The target is a YopX protein domain-containing protein from Bacillaceae.

Target sequence: MANYESRMRTSYFNVKDEDAFLNEINELELDADIEKTDHGFILLGSDFTYGSQEQLDENGDYIGEKEVSVFTIIQNHLKEGEIVLVNSIGYEKMKYLHGTSFIITPKVVLSVCAEEAVKEKAVELGLLTKDQADNLECIL

Starting minibinder: GEEERIARFERAAAIVREEDGVSEEFLQVIRDQFKANGGSFSSFVLPNAEVLRALRLARRAFFRLR

Here is the predicted structure of the unmutated complex.
């Protein structure tokens, strides 16, 4: 998307095998920096839900790219009981703005879209009817 | 209303399937939870993180169709 911009960042998290995690993640071309700190790993950058992995033929010649899920890699390497928070924003000028947060566990990914969730909460609290919420949108 | 949002979701799904190559299998996972949310992208619980690209693209297309 030519005009889409984003920022994404994780909380600190710990993995089962740091070298195995880094080896797998460093094979990808990512729009993210990966940092190891005293508090664990952190990824920060643009949109890194996916990275790309170069595909080569038997002669070592480039034939294409494969998209690889970064969140799946994180899930597979997380210590049992570990939870990662991911915050994400994205926009295309003023006509598309979004905020999404994720919880990643070894087993599932929870995703919450801020705009839709706040409308759902407003209906729950009686501030809007369902029909009012369904029709309330940020449009130009 | 909810019926219009479900119809708009189907238009968004068609767009991303054609333009971004999103699989119908992934779109079906999203559709089921979108409908269970009452025609909303409010929240998703996914056992497979591979679906997240499809979710992001479908949501973006849905909002662009407003």

All structures and binding changes here are computed predictions, not measurements.

## Round 1: Ser42 and Arg66

Alanine goes in place of binder Ser42, which hydrogen-bonds to target Glu120, and glutamate in place of Arg66, which pairs with target Glu115 and Glu137. The predicted effect on binding is detrimental, so the starting design remains the template. Ala42 keeps the backbone bond to target Cys113 but loses the Glu120 bond, while Glu66 disengages, probably repelled by the glutamates. Either loss could be responsible.

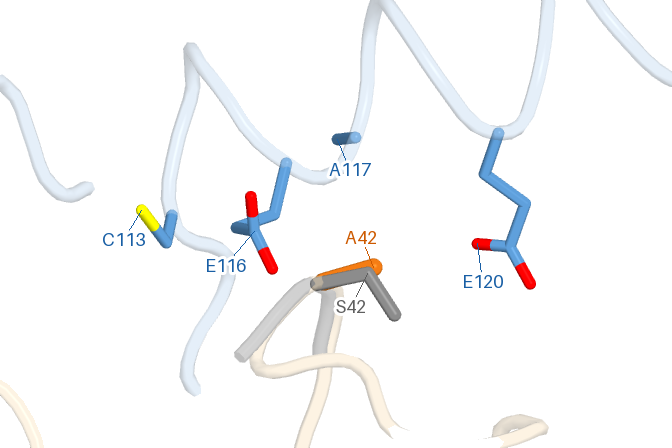
Alanine (orange) in place of Ser42 (gray), with target Cys113, Glu116, Ala117 and Glu120 (blue). Dashes in these pictures mark polar contacts in a single prediction; only those that persist from model to model count as bonds in the text.

## Round 2: Ser42

Threonine in place of Ser42 adds a methyl beside the hydroxyl that meets target Glu120. Assessed computationally, the variant binds less strongly than the template and is dropped. It has no reliable placement, so crowding by the branched side chain is only a guess.

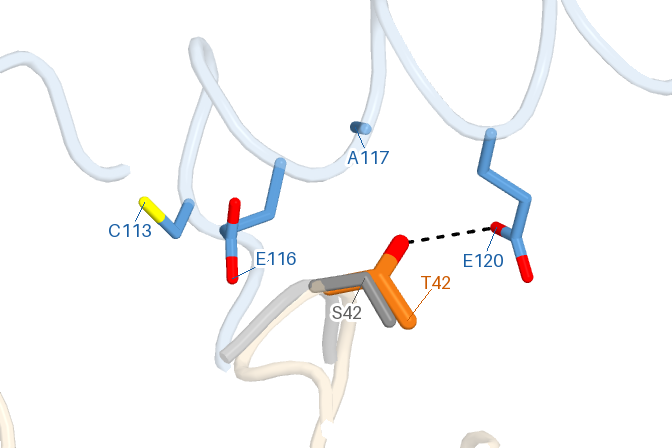
Threonine in place of Ser42, with target Cys113, Glu116 and Glu120.

## Round 3: Arg59

Tyrosine goes in place of Arg59, which rests against target Cys113. At a glance, the prediction seems binding-neutral, and arginine stays. The ring also reaches target Tyr96 and His98, but these added contacts apparently bring no net benefit.

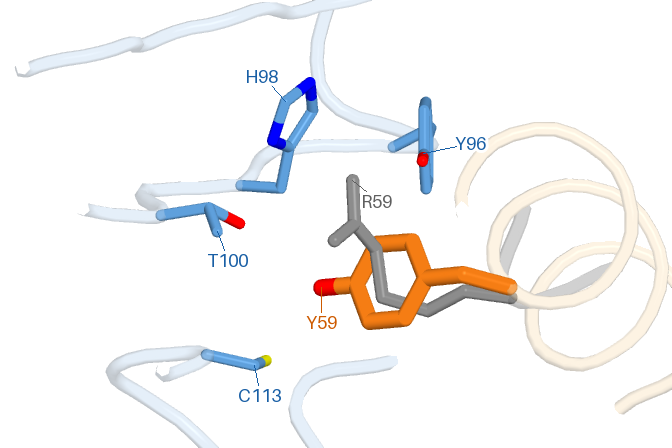
Tyrosine in place of Arg59, with target Tyr96, His98 and Cys113.

## Round 4: Arg8 and Arg53

Glutamine goes in place of Arg8, which pairs with target Glu137, and leucine in place of Arg53, which contacts target Tyr50 and Glu67. The variant is expected to bind far less avidly than the template and is discarded. No dependable complex emerges, plausibly because two salt bridges to an acidic surface vanish together.

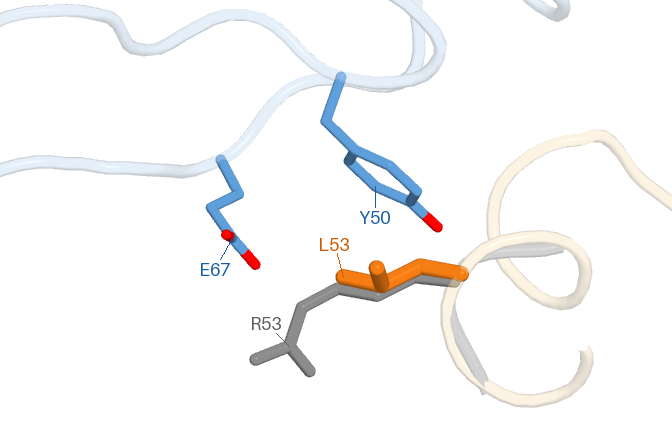
Leucine in place of Arg53, overlaid on the template's pose, with target Tyr50 and Glu67.

## Round 5: Ala49 and Arg60

Lysine goes in place of both Ala49, which lies against target Phe71 and Thr72, and Arg60, which meets target Glu92 and Tyr96. The computed effect on binding is detrimental, and neither is kept. The binder's position becomes uncertain. Lysine may be too bulky at 49 or a poor mimic of arginine at 60.

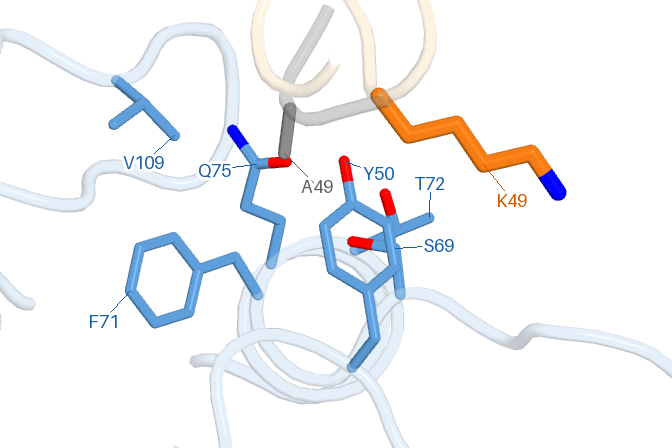
Lysine in place of Ala49, with target Phe71 and Thr72.

## Round 6: Phe41 and Ser43

Leucine goes in place of Phe41, which leans on target Glu116, and threonine in place of Ser43, which grazes target Ser111 and Val112. As modelled, the variant binds more strongly than the template and replaces it. Leu41 keeps the same contacts, Thr43 also brushes target Leu110 and Glu120, and binder Ser40 and Arg59 gain hydrogen bonds to target Glu120 and Ser111, respectively. Threonine's preference for strands may help, though neither mutation is isolated.

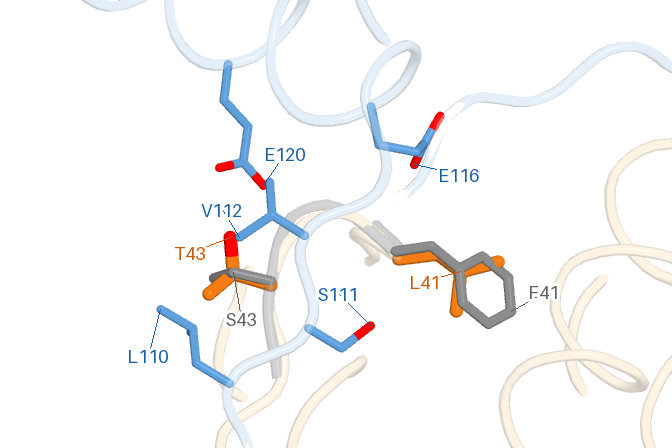
Leucine and threonine in place of Phe41 and Ser43, with target Ser111, Val112 and Glu116.

## Round 7: Ser42 and Arg59

Tryptophan goes in place of Ser42, the partner of target Glu120, and serine in place of Arg59, which touches target Ser111 and Cys113. On a quick reading, the pair seems to hurt predicted binding, so the template stands. Trp42 lies against Glu120 without hydrogen-bonding to it, and Ser59 appears too short to reach the target. Both could contribute.

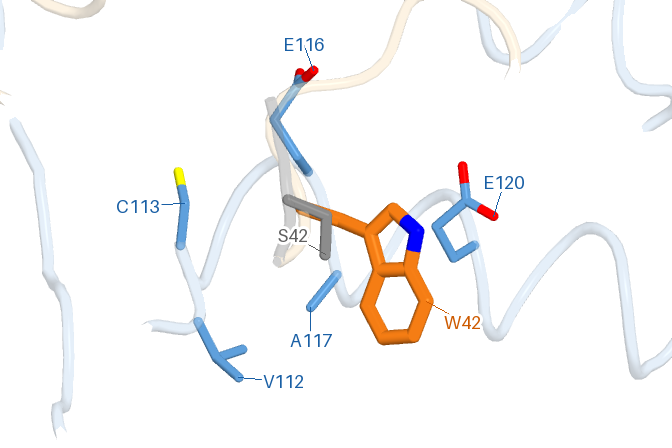
Tryptophan in place of Ser42, with target Glu116, Ala117 and Glu120.

## Round 8: Leu41 and Arg56

Aspartate goes in place of Leu41, beside target Glu116, and glutamine in place of Arg56, which forms a salt bridge with target Asp47. The variant is predicted to bind less avidly than the template and is set aside. Asp41 stays against Glu116, probably an uncomfortable pairing of like charges, while Gln56 only skims target Thr49 and Phe102.

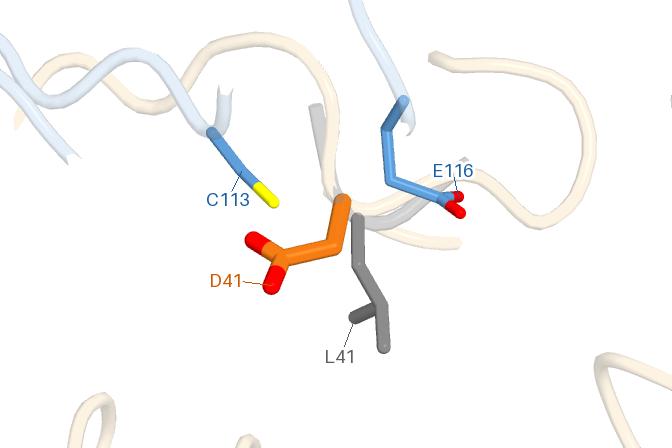
Aspartate in place of Leu41, with target Cys113 and Glu116.

## Round 9: Arg56

Glutamine in place of Arg56 now comes alone, again removing the charge facing target Asp47. The modelled effect on binding is neutral, leaving the template unchanged. Gln56 hydrogen-bonds to target Thr49, perhaps compensating for the salt bridge. This points to Asp41 as the liability in the previous round.

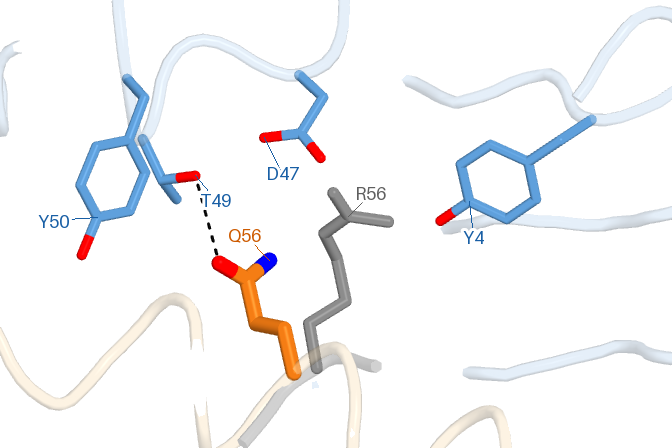
Glutamine in place of Arg56, with target Asp47 and Thr49.

## Round 10: Glu4 and Leu41

Leucine goes in place of Glu4, which has no lasting target contact, and serine in place of Leu41, against target Glu116. In the prediction, the variant binds far less strongly than the template and is dropped. It settles into no convincing arrangement. Lost packing at 41 or a disturbed first helix could each explain that.

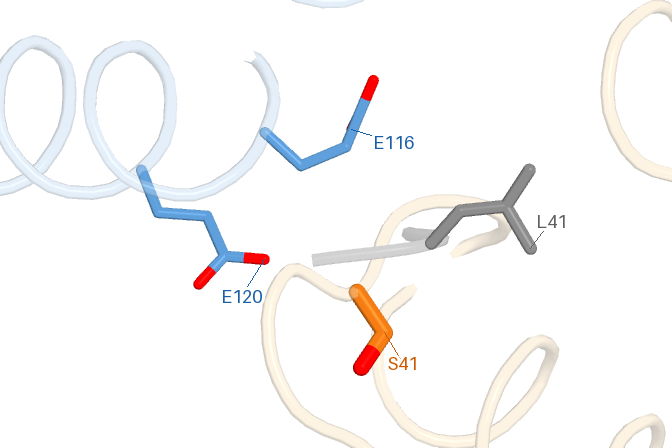
Serine in place of Leu41, with target Glu116 and Glu120.

## Round 11: Phe44 and Glu50

Histidine goes in place of Phe44, whose backbone pairs with target Ser111, and aspartate in place of Glu50, which hydrogen-bonds to target Tyr50 and Thr72. At first look, this seems to hurt computed binding, and neither is retained. His44 preserves the pairing, while Asp50 holds Thr72 but loses the backbone bond to Tyr50. The shorter acid may shift the loop, or histidine may support the binder's fold less well.

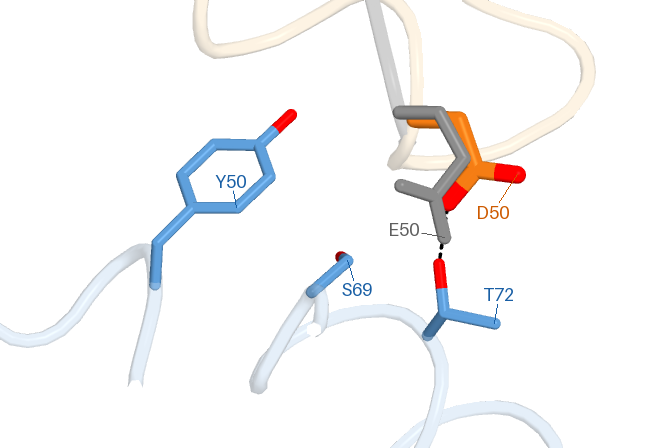
Aspartate in place of Glu50, with target Tyr50, Ser69 and Thr72.

## Round 12: Ala49

Glycine in place of Ala49 removes the methyl lying against target Phe71 and Thr72. The variant is expected to bind far more avidly and becomes the template. The Gly49 backbone hydrogen-bonds to target Ser69 and Thr72, and binder Pro47 gains a backbone bond to target Gln75. Glycine's small size and conformational freedom probably let the loop fit closer.

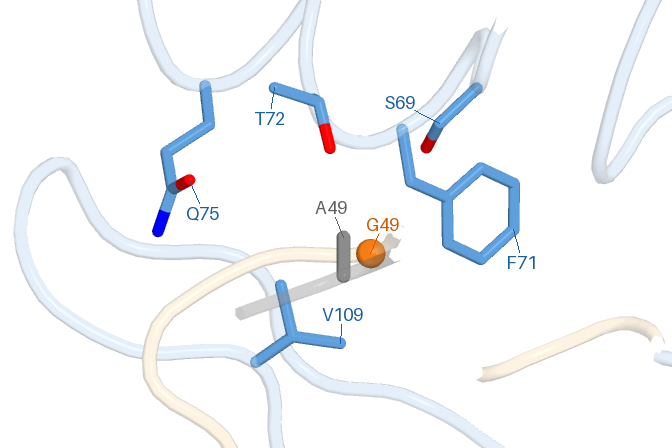
Glycine in place of Ala49, with target Ser69, Thr72 and Gln75.

## Round 13: Leu41 and Arg56

Phenylalanine returns in place of Leu41, against target Glu116, and glutamine goes in place of Arg56, now touching target Tyr4 and Asp47. The predicted effect on binding is favorable, and both enter the template. Phe41 keeps leucine's contacts, Gln56 hydrogen-bonds to both target Asp47 and Thr49, and the binder's N-terminus regains bonds to target Lys130, Asp134 and Asn135. Glutamine may fit better after the loop change, but its share cannot be separated from phenylalanine's.

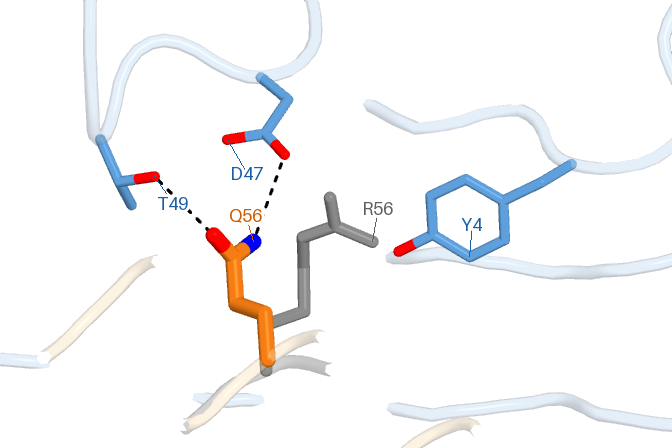
Glutamine in place of Arg56, with target Tyr4, Asp47 and Thr49.

## Round 14: Gly38 and Arg60

Serine goes in place of Gly38, whose backbone bonds to target Lys130, and tyrosine in place of Arg60, which rests on target Tyr4 and Tyr96. As computed, the variant binds less strongly than the template and is not kept. Ser38 retains the bond, and Tyr60 hydrogen-bonds to target Glu92 but leaves Tyr4. Binder Glu2 and Arg5 each lose a salt bridge, so the cost may be partly indirect.

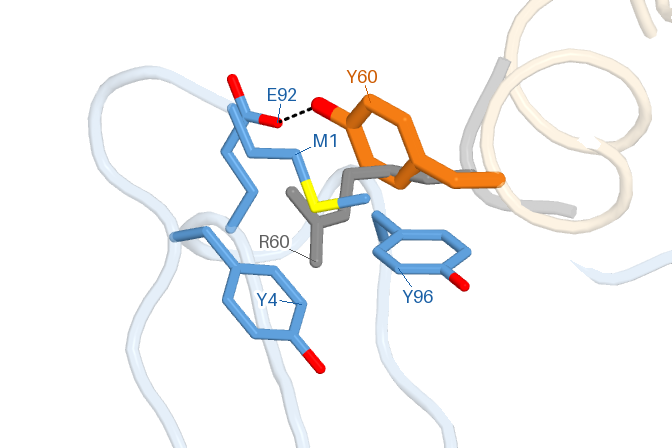
Tyrosine in place of Arg60, with target Tyr4, Glu92 and Tyr96.

## Round 15: Leu55

Phenylalanine goes in place of Leu55, which only just reaches target Ser111. In brief, it seems to hurt predicted binding badly, and leucine stays. The ring presses against Ser111, and binder Pro47 loses its bond to target Gln75. Extra bulk may displace the loop, though the contacts hardly explain so large a drop.

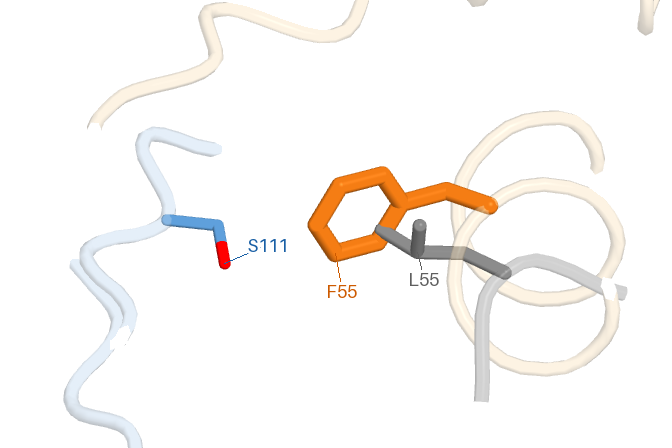
Phenylalanine in place of Leu55, with target Ser111.

## Round 16: Glu50

Serine goes in place of binder Glu50, whose side chain hydrogen-bonds to target Thr72. The variant is predicted to bind far less avidly than the template and is discarded. Ser50 bonds to Thr72 only through its backbone. Together with the aspartate result, this suggests that glutamate's reach matters.

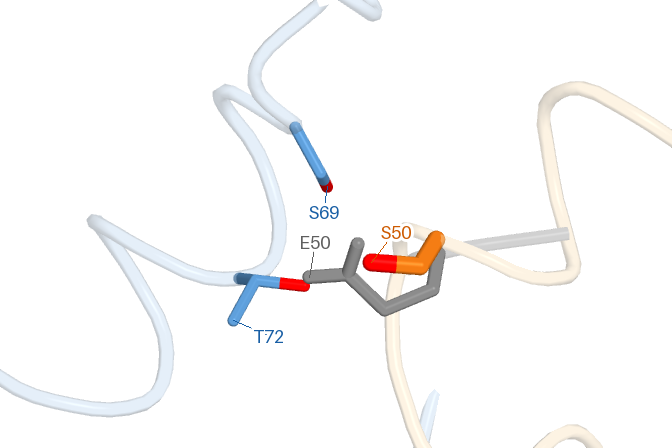
Serine in place of Glu50, with target Ser69 and Thr72.

## Round 17: Arg53

Asparagine goes in place of Arg53, which lies against target Tyr50 and hydrogen-bonds to it. The modelled effect on binding is severely detrimental, so arginine remains. As with the earlier variant carrying leucine here, the binder cannot be placed reliably. A long, cationic side chain probably suits this aromatic ring and nearby target Glu67.

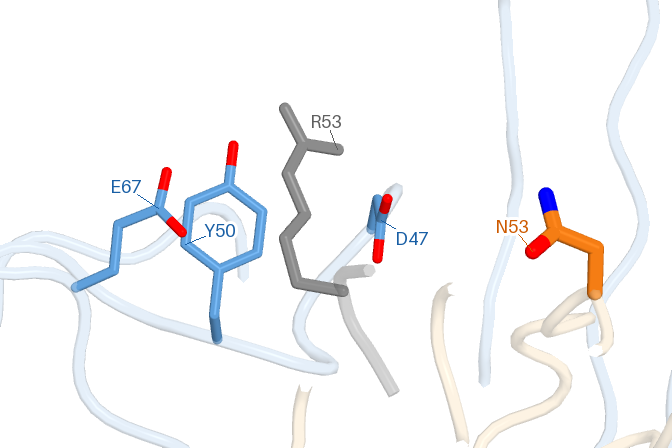
Asparagine in place of Arg53, overlaid on the template's pose, with target Asp47, Tyr50 and Glu67.

## Round 18: Arg8

Asparagine goes in place of Arg8, a salt-bridge partner of target Glu137. On a quick pass, this seems to hurt predicted binding, and the template holds. Asn8 makes no persistent contact, and binder Arg5 also loses Glu137, suggesting that Arg8 helps position the first helix.

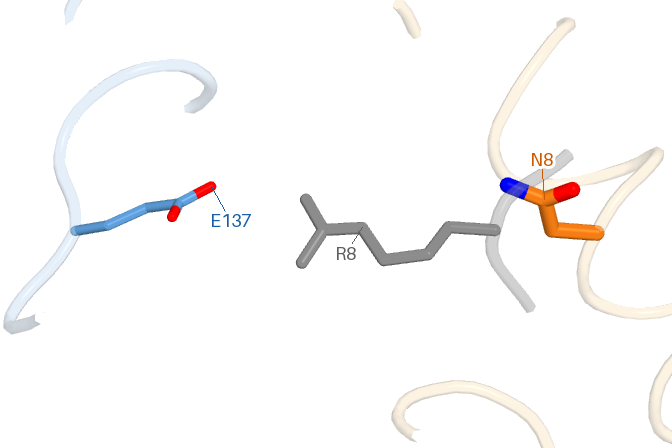
Asparagine in place of Arg8, with target Glu137.

## What the target wants

The best design comes from round 13 and is predicted to bind far better than the start, with a confidently modelled interface. It carries Thr43, Gly49 and Gln56, with Phe41 restored.

Final sequence: GEEERIARFERAAAIVREEDGVSEEFLQVIRDQFKANGGSFSTFVLPNGEVLRALQLARRAFFRLR

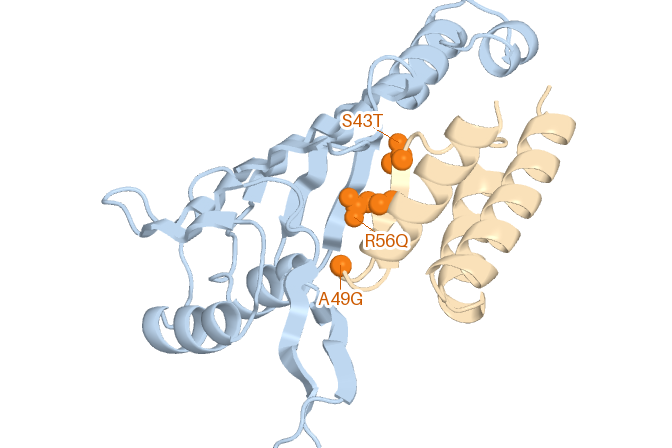
The final complex, with the target pale blue, the binder pale orange and side chains that differ from the start as orange spheres.

The predictions favor a binder whose backbone at 42, 44 and 46 pairs with target Cys113, Ser111 and Val109, followed by a loop that fits closely around target Thr72. Glycine at 49 gives the clearest gain, and its neighbor at 50 does best as glutamate.

In the binder's last helix, they favor Arg53 against target Tyr50 and accept a neutral hydrogen-bonding glutamine at 56. Binder Leu52 supplies hydrophobic packing on target Phe71 and Phe102, while Arg60 and Phe63 cover target Tyr96. Elsewhere, the preferences are a hydrophobic residue at 41, serine's small hydroxyl at 42 and arginines facing target Glu137.

They disfavor shortening binder Arg8, Glu50 or Arg53 and enlarging Leu55 to phenylalanine. On the weaker evidence of paired mutations, they also argue against placing acids at 41 or 66, beside the target's glutamates.